# Exploring a nanobody interface with FliS

The target is the flagellar export chaperone FliS from Brevibacillus.

Target sequence: MSNLLQQNAYLRNSIDTAQPAQLLIMLYDGAIKFAKLTIEAIKENKIVEAHNYNLRVQNIIEELMSTLNHDYEISKQLHSLYEFYLHLLITANMTKDIAPIQEFLAQFTELRNSWLQASKVARSNG

Starting nanobody, numbered sequentially rather than by an antibody scheme: DVQLQESGGGLVQAGGSLRLSCAASGSLLDARSSGWWRQAPGKEREFVARISREGVTFLADSVKGRFTISIDSAENTLALQMNRLKPEDTAVYYCFAYYSRAYWGQGTQVTVSS

Predicted complex (target, then binder):
């Protein structure tokens, strides 16, 4: 995932306009924060809070999906990946199991770091 | 509040097919996800299949290659085509539609005899 993101023209065009890349990483960080809060709420048996935090993560993933530019091949891959993340988050919210959220966090954190690295490269070249 | 109603359950011989249908009072294309779970006697409810509003599907490993999930947007119904049925598919099948929470149908019995 990370190497693909750094090399694709879609990513380079997005990152060459630095504010959109910074906003993207802020959305990713928000999703990660609320996913961690979801896990904590589940462990504390705070089911209403867990539900609401999980929904915030889902809303961020839906926002990311809605902003994809489908003219680029990587957008098809990102769309499929975001759909899988929704599957994990919805499953976790229906079962209140933390394992699907932990899988989401691991993958999403790696993807977030790939975006951050790509944004540093674009700014250095500009 | 979304109302869901399943149909198409029944008794079928092993190797046979059934098609379950789920009618929804709210638009399924407005749902974030819809799908099916099942519960066999003495077991916990387990995931069977889901479909996103964009048509992306996820199926449990135990039913991959045998079951197909689809939405008929004109009729606003969710369908589960079940082929090559096995006795272990015997369960009550529940449809769900997920908007900001899950809404569930009341279930339809599927019984597969050997």
């Amino acid at each position: 995932m990370s190497n693909l993101l750094q090399q694709n023209a879609y990513l380079r065009n997005s990152i060459d306009t630095a504010q959109p890349a910074q906003l993207l990483i802020m959305l990713y960080d928000g999703a990660i924060k609320f996913a961690k809060l979801t896990i904590e709420a589940i462990k504390e048996n705070k089911i209403v809070e867990a539900h609401n935090y999980n929904l915030r993560v889902q809303n961020i993933i839906e926002e990311l999906m809605s902003t994809l530019n489908h003219d680029y091949e990587i957008s098809k891959q990102l769309h499929s990946l975001y759909e899988f993340y929704l599957h994990l988050l919805i499953t976790a919210n229906m079962t209140k199991d933390i394992a699907p959220i932990q899988e989401f966090l691991a993958q999403f954190t790696e993807l977030r770091n790939s975006w951050l690295q790509a944004s540093k490269v674009a700014r250095s070249n500009g | 509040d979304v109302q869901l109603q399943e149909s198409g359950g029944g008794l079928v011989q092993a190797g046979g097919s059934l098609r379950l249908s789920c009618a929804a009072s709210g638009s399924l294309l407005d749902a974030r996800s819809s799908g099916w779970w099942r519960q066999a006697p003495g077991k916990e409810r387990e995931f069977v299949a889901r479909i996103s509003r964009e048509g992306v599907t996820f199926l449990a490993d135990s039913v991959k290659g045998r079951f197909t999930i689809s939405i008929d947007s004109a009729e606003n119904t969710l369908a589960l085509q079940m082929n090559r049925l096995k006795p272990e598919d015997t369960a009550v099948y529940y449809c769900f539609a997920y908007y900001s929470r899950a809404y569930w149908g009341q279930g339809t019995q599927v019984t597969v005899s050997s």

All structures and binding effects described here are a model's predictions, and none has been measured in an experiment.

## 1. What does F58Y do in the nanobody's CDR2?

The model finds this variant more likely to bind than the starting design. F58 lies against target residues E83, F84 and H87. Tyrosine keeps the F84 and H87 contacts and adds a hydrogen bond to the backbone of F84, while binder R50 gains a salt bridge with target E83. These new polar links may explain the gain, and F58Y is carried forward.

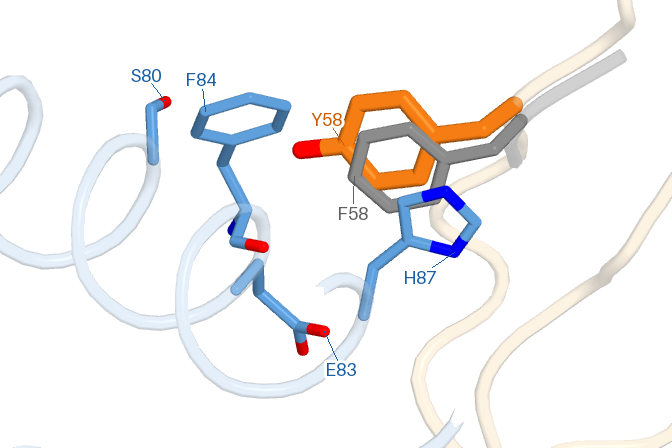
F58Y beside target S80, E83, F84 and H87, with the old side chain gray, the new one orange and target residues blue. Here and below, any dashes link polar atoms that lie close in one sampled model; the description keeps to bonds found in a majority of the models.

## 2. What happens with R32Y in CDR1 and S52K in CDR2?

Predicted binding becomes far less likely, and neither substitution is kept. Binder R32 hydrogen-bonds to target Q58 and N59 and pairs with the charge of E62, while the small binder S52 hydrogen-bonds to target E83. The model cannot place the variant reliably. Tyrosine lacks arginine's charge and lysine may be too long for serine's space, so either could be responsible.

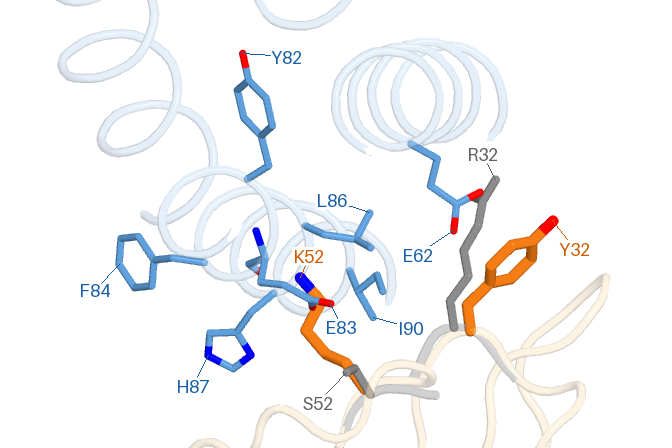
R32Y and S52K overlaid on the earlier design's pose, near target E62, E83, H87 and I90.

## 3. How does F96L in CDR3 fare?

By the model, it is less likely to bind than the best design so far, so F96 stays. Both side chains touch target M94, but an aromatic ring may cover methionine better than leucine does. The surroundings also shift: binder S33 loses target I90, and binder R50 trades its salt bridge with target E83 for hydrogen bonds to H87 and T91.

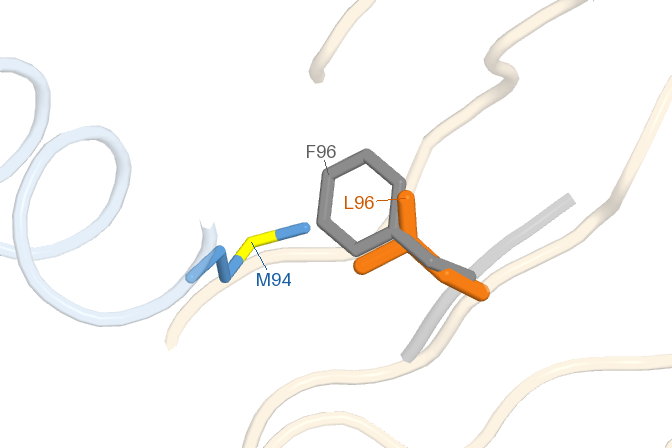
F96L next to target M94.

## 4. What comes of pairing E54H in CDR2 with S100T in CDR3?

The pair makes binding more likely in the model, and both are carried forward. Binder E54 hydrogen-bonds to target H79 but holds its negative charge close to target E83. Histidine rests against H79 without that repulsion. T100, like the serine before it, touches target L55 and makes a backbone hydrogen bond to target H51. Relief of the repulsion is the likelier explanation, though neither substitution is tested alone.

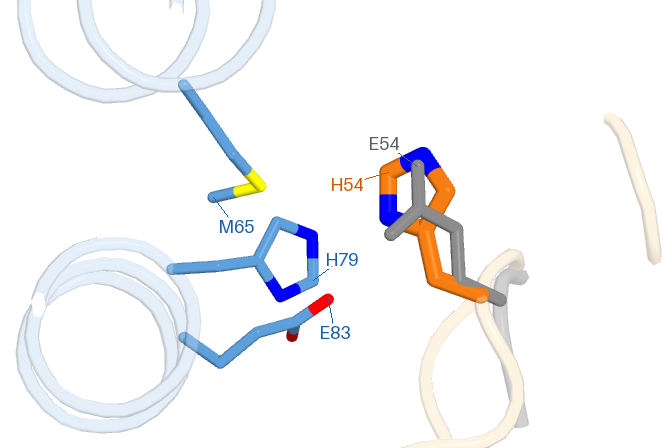
E54H among target M65, H79 and E83.

## 5. What if R32W in CDR1 is combined with Y98D in CDR3?

This variant is far less likely to bind, according to the model, and is set aside. Binder Y98 hydrogen-bonds to target Q58 and N93 and lies against Q58, I90 and M94. No dependable structure emerges, but aspartate would put a short, charged group on this partly hydrophobic patch. Tryptophan also cannot replace the salt bridge from binder R32 to target E62.

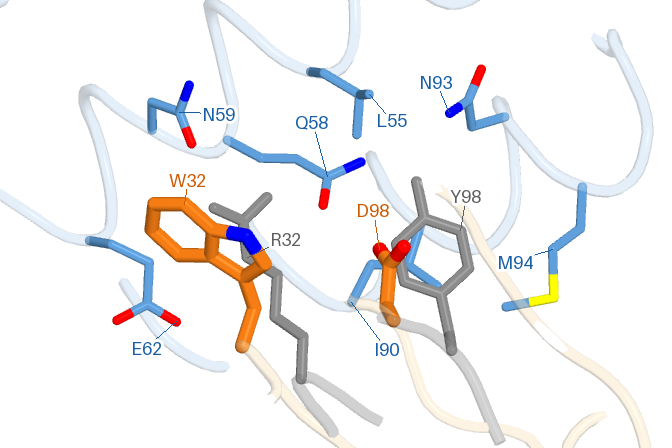
Y98D and R32W with target Q58, N59, E62, I90, N93 and M94.

## 6. How do F96V and R101T affect CDR3's fit?

Together they leave the design less likely to bind in the prediction, and both are dropped. V96 still reaches target M94, and binder position 101 only grazes target H51 with either side chain. Binder R50 swaps partners as it does with F96L, and framework W37 loses target T91. The resemblance suggests a cost to shrinking position 96, although R101T may contribute.

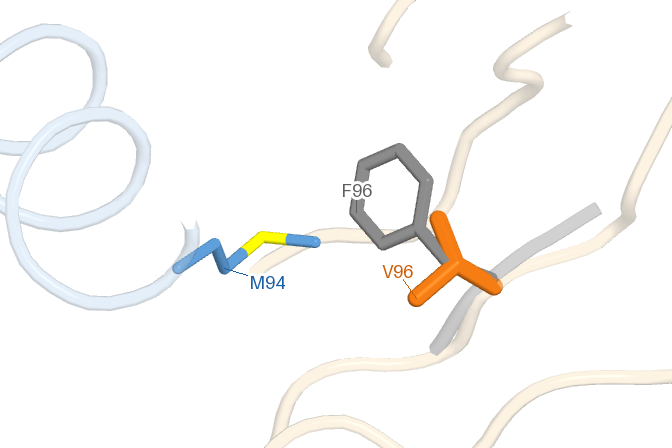
F96V beside target M94.

## 7. What follows from R50F, Y58W, F96Y and Y98R?

The modelled likelihood of binding falls sharply, so the best design so far stands. The variant's placement is too uncertain to read new contacts. In CDR2, the substitutions remove the charge that pairs with target E83 and the hydroxyl that reaches the backbone of target F84. In CDR3, they would bring a hydroxyl and a positive charge toward the target's hydrophobic M94. Their effects cannot be separated.

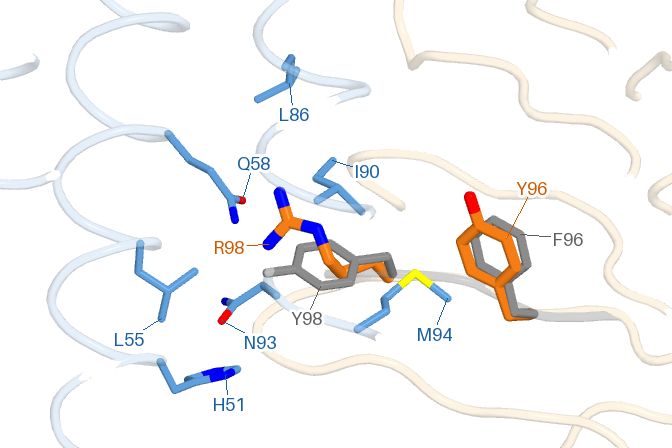
Y98R and F96Y superimposed on the earlier design's pose, near target Q58, I90, N93 and M94.

## 8. Where do H54R, V56N, Y58W and T100Y lead?

They give a design the model considers less likely to bind, and none is kept. In CDR2, R54 leaves target H79, touches M65 and forms salt bridges with E62 and E83, while binder R50 loses its own bridge to E83. W58 contacts target E83 and H87 but gives up F84 and the hydrogen bond there. Binder N56 and Y100 keep their predecessors' contacts. New salt bridges evidently do not ensure an overall gain.

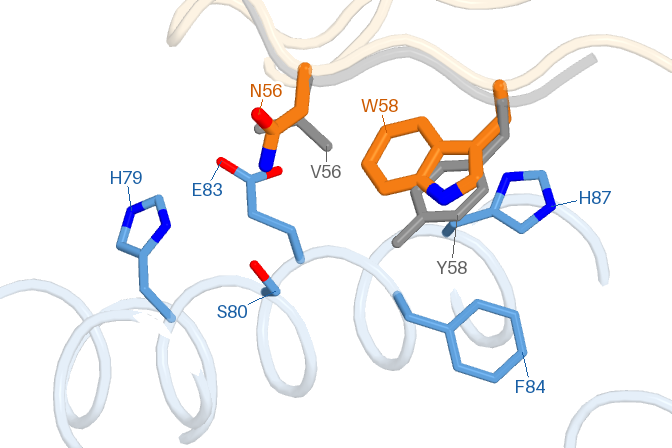
Y58W and V56N facing target H79, S80, E83, F84 and H87.

## 9. What is the effect of Y58D, F96G, Y98R and A102T?

Binding is far less likely by the model, which finds no trustworthy arrangement, and the set is discarded. Three binder rings disappear at once: Y58 from target F84 and H87, and F96 and Y98 from around target M94. Binder A102, another CDR3 contact with M94, becomes larger and more polar. Losing so much hydrophobic contact is a plausible cause.

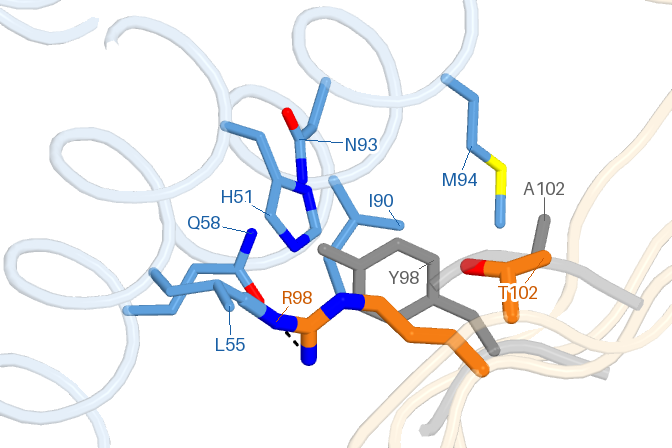
Y98R and A102T near target L55, Q58, I90, N93 and M94.

## 10. How does the design respond to R32H, R53H, V56L and Y58N?

It becomes much less likely to bind in the model, and nothing is carried forward. Binder R32 in CDR1 and R53 in CDR2 both form salt bridges with target E62, which the shorter, mostly neutral histidine would struggle to maintain. V56L adds bulk beside target E83, and Y58N removes the ring from target F84 and H87. Without a reliable structure, each one's share is unknown.

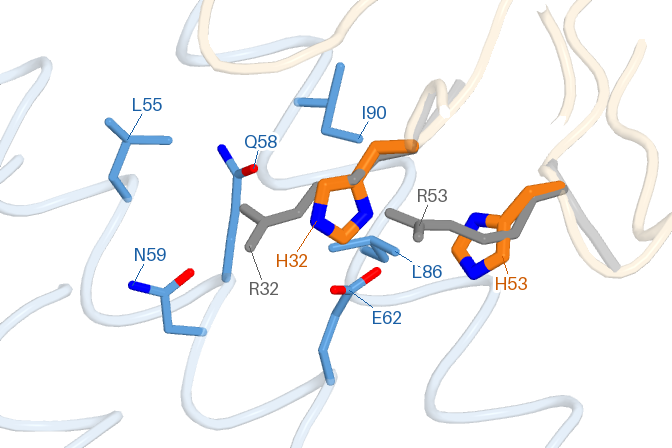
R32H and R53H placed on the earlier design's pose, around target Q58, N59, E62 and I90.

## 11. What about L29S, R50S, Y58F and T100R together?

This combination is more likely to bind, by the model, and becomes the best design so far. Position 29 in CDR1 has no lasting target contact before or after. In CDR2, S50 loses the salt bridge to target E83 and only brushes H87, while F58 gives up its hydrogen bond and lies against target E83, F84 and H87. R100 keeps threonine's contacts with target H51 and L55.

The contacts do not explain the gain. They do show that the two polar links acquired with F58Y are dispensable in this setting.

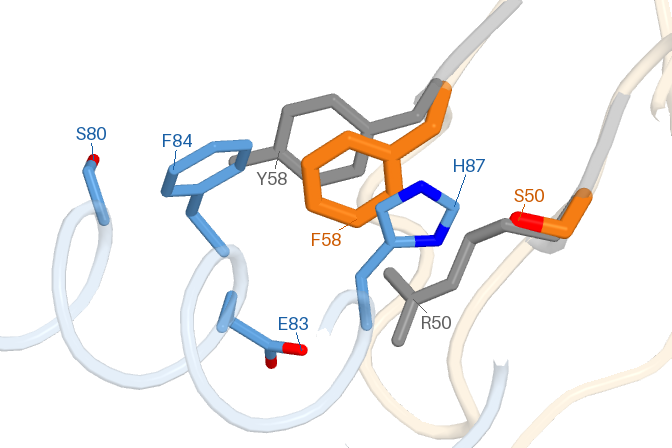
Y58F and R50S beside target S80, E83, F84 and H87.

## 12. What does Y98L do on its own?

The model judges it less likely to bind, so tyrosine remains. Of the target residues Y98 engages, leucine keeps only I90, losing M94 and the hydrogen bonds to Q58 and N93. Nearby in CDR3, R100 loses target H51 and L55. Hydrophobicity alone seems insufficient here, probably because tyrosine offers both a broad ring and a hydroxyl.

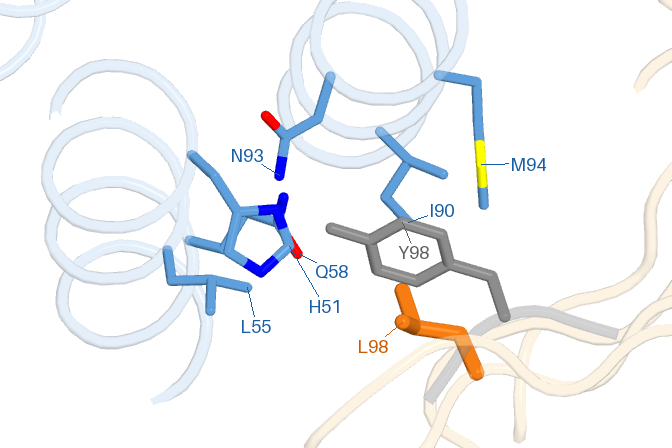
Y98L among target H51, L55, Q58, I90, N93 and M94.

## 13. And R100M on its own?

It is about as likely to bind as the best design so far in the prediction, and R100 is retained. Methionine preserves the backbone hydrogen bond to target H51 and the contact with target L55. A backbone bond needs no particular side chain, which may be why this CDR3 position tolerates losing its charge.

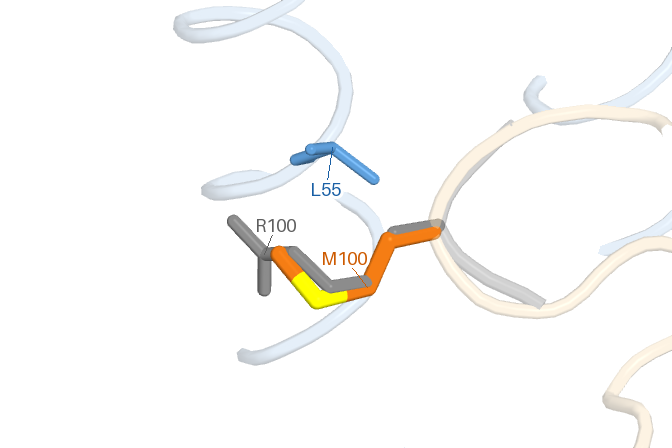
R100M next to target L55.

## 14. What results from S50T, S52K, H54W and A102V?

The computed chance of binding is far lower, and all four are left behind. In the best design so far, S52 and H54 both hydrogen-bond to target E83, S50 skims target H87, and A102 meets target M94. Every replacement is larger, so crowding is possible, but the model settles on no clear complex. S52K also appears in variant 2, again with another substitution.

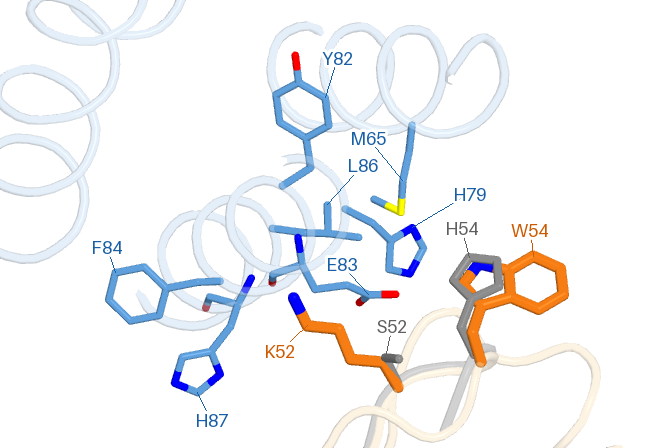
S52K and H54W overlaid on the earlier design's pose, near target M65, H79, E83 and H87.

## 15. How do V56N, F58N, Y98E and A102F play out?

By the model, they make binding far less likely, and the best design so far is unchanged. The binder loses one ring from target E83, F84 and H87 and another from target Q58, I90 and M94. Glutamate would bring charge beside M94, and F102 would need much more room there than alanine. These remain inferences, since the variant's position on FliS is uncertain.

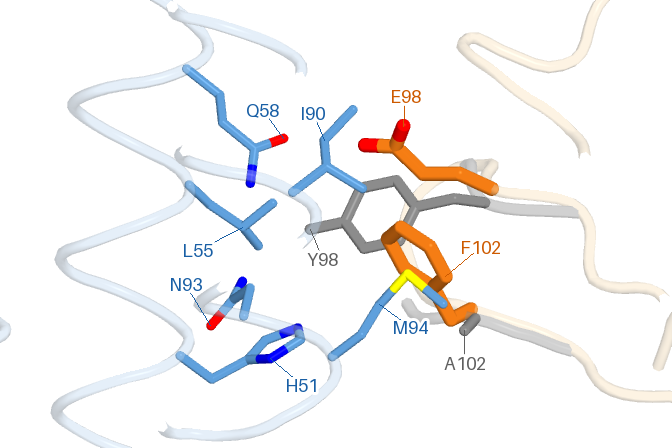
Y98E and A102F mapped onto the earlier design's pose, with target Q58, I90, N93 and M94.

## 16. What happens when CDR3 takes F96R and Y98S?

The variant is predicted to be far less likely to bind and is not kept. Both original rings touch target M94, and no convincing complex is found without them. Arginine would put a charge against that hydrophobic side chain, while serine is probably too short to reproduce tyrosine's hydrogen bonds to target Q58 and N93.

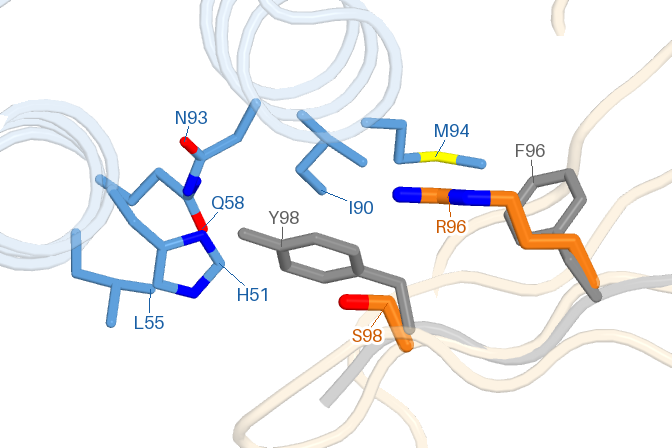
Y98S and F96R set on the earlier design's pose, near target Q58, I90, N93 and M94.

## 17. What changes with R32Y, S52T, R53Y and R100K?

Binding becomes much less likely in the model, so none is adopted. Y32 loses the hydrogen bonds to target Q58 and N59 and only grazes E62 and I90. Y53 hydrogen-bonds to target E62, but both salt bridges to that residue are gone. T52 loses serine's hydrogen bond to target E83, whereas K100 keeps arginine's contacts. The weakened polar network of CDR1 and CDR2 is the probable cause.

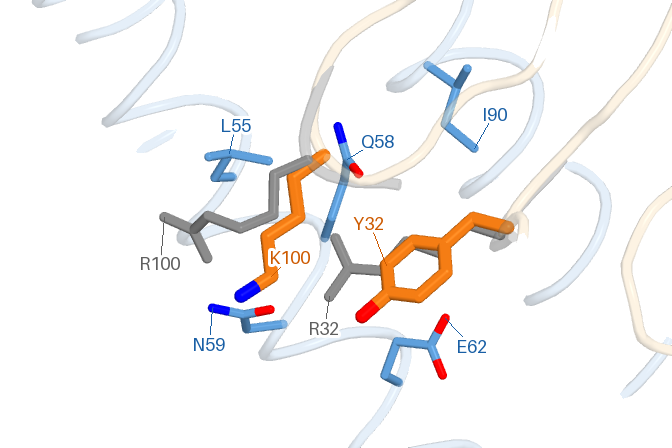
R32Y and R100K with target L55, Q58, N59, E62 and I90.

## 18. How does R32Y fare alongside R101K?

The model rates this pair far less likely to bind and cannot position it with confidence, so neither is kept. R101K preserves the charge of a CDR3 residue that hardly reaches target H51. Suspicion therefore falls on R32Y, which removes the arginine linking target Q58, N59 and E62, although it is never tested alone.

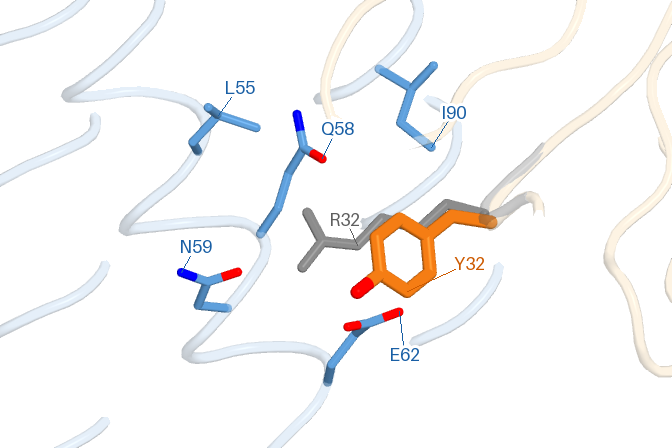
R32Y superimposed on the earlier design's pose, beside target L55, Q58, N59, E62 and I90.

## Which design comes out best, and what does FliS want from a binder?

Variant 11 is the best overall. By the model, it is far more likely to bind than the start, and its interface is confidently predicted. It carries L29S, R50S, E54H and S100R, with position 58 back to phenylalanine.

Final sequence: DVQLQESGGGLVQAGGSLRLSCAASGSLSDARSSGWWRQAPGKEREFVASISRHGVTFLADSVKGRFTISIDSAENTLALQMNRLKPEDTAVYYCFAYYRRAYWGQGTQVTVSS

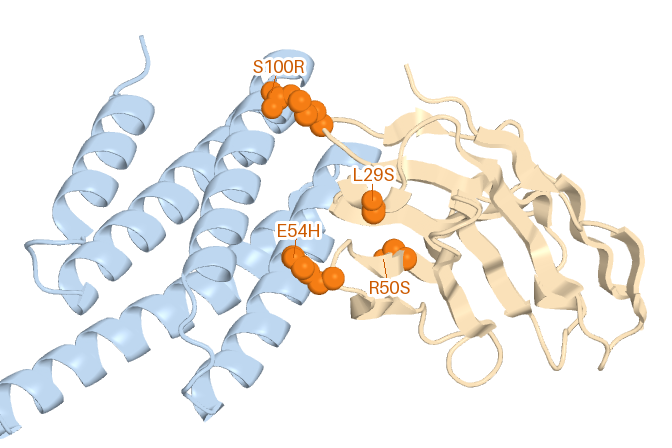
The final complex, with FliS pale blue, the nanobody pale orange and side chains that differ from the start as orange spheres.

On this helical face of FliS, the predictions favor arginines at binder positions 32 and 53 to pair with target E62, with R32 also reaching Q58 and N59. Around target I90 and M94 they favor the binder's aromatic F96 and Y98, each supported by a single substitution. Binder W37, A102 and W104 complete the cover over M94.

Against target F84 and H87, the favored designs have phenylalanine or tyrosine at binder position 58. Near target E83 they have a small hydrogen-bonding serine at 52 and histidine in place of an acid at 54. Binder position 100 keeps its contacts with varied side chains, and position 50 need not supply a salt bridge.

The predictions argue against removing the arginines at target E62, shrinking the rings around target M94 or replacing them with charges, and enlarging binder S52. Much of that evidence comes from combined substitutions, so it is firmer for each patch than for any one residue.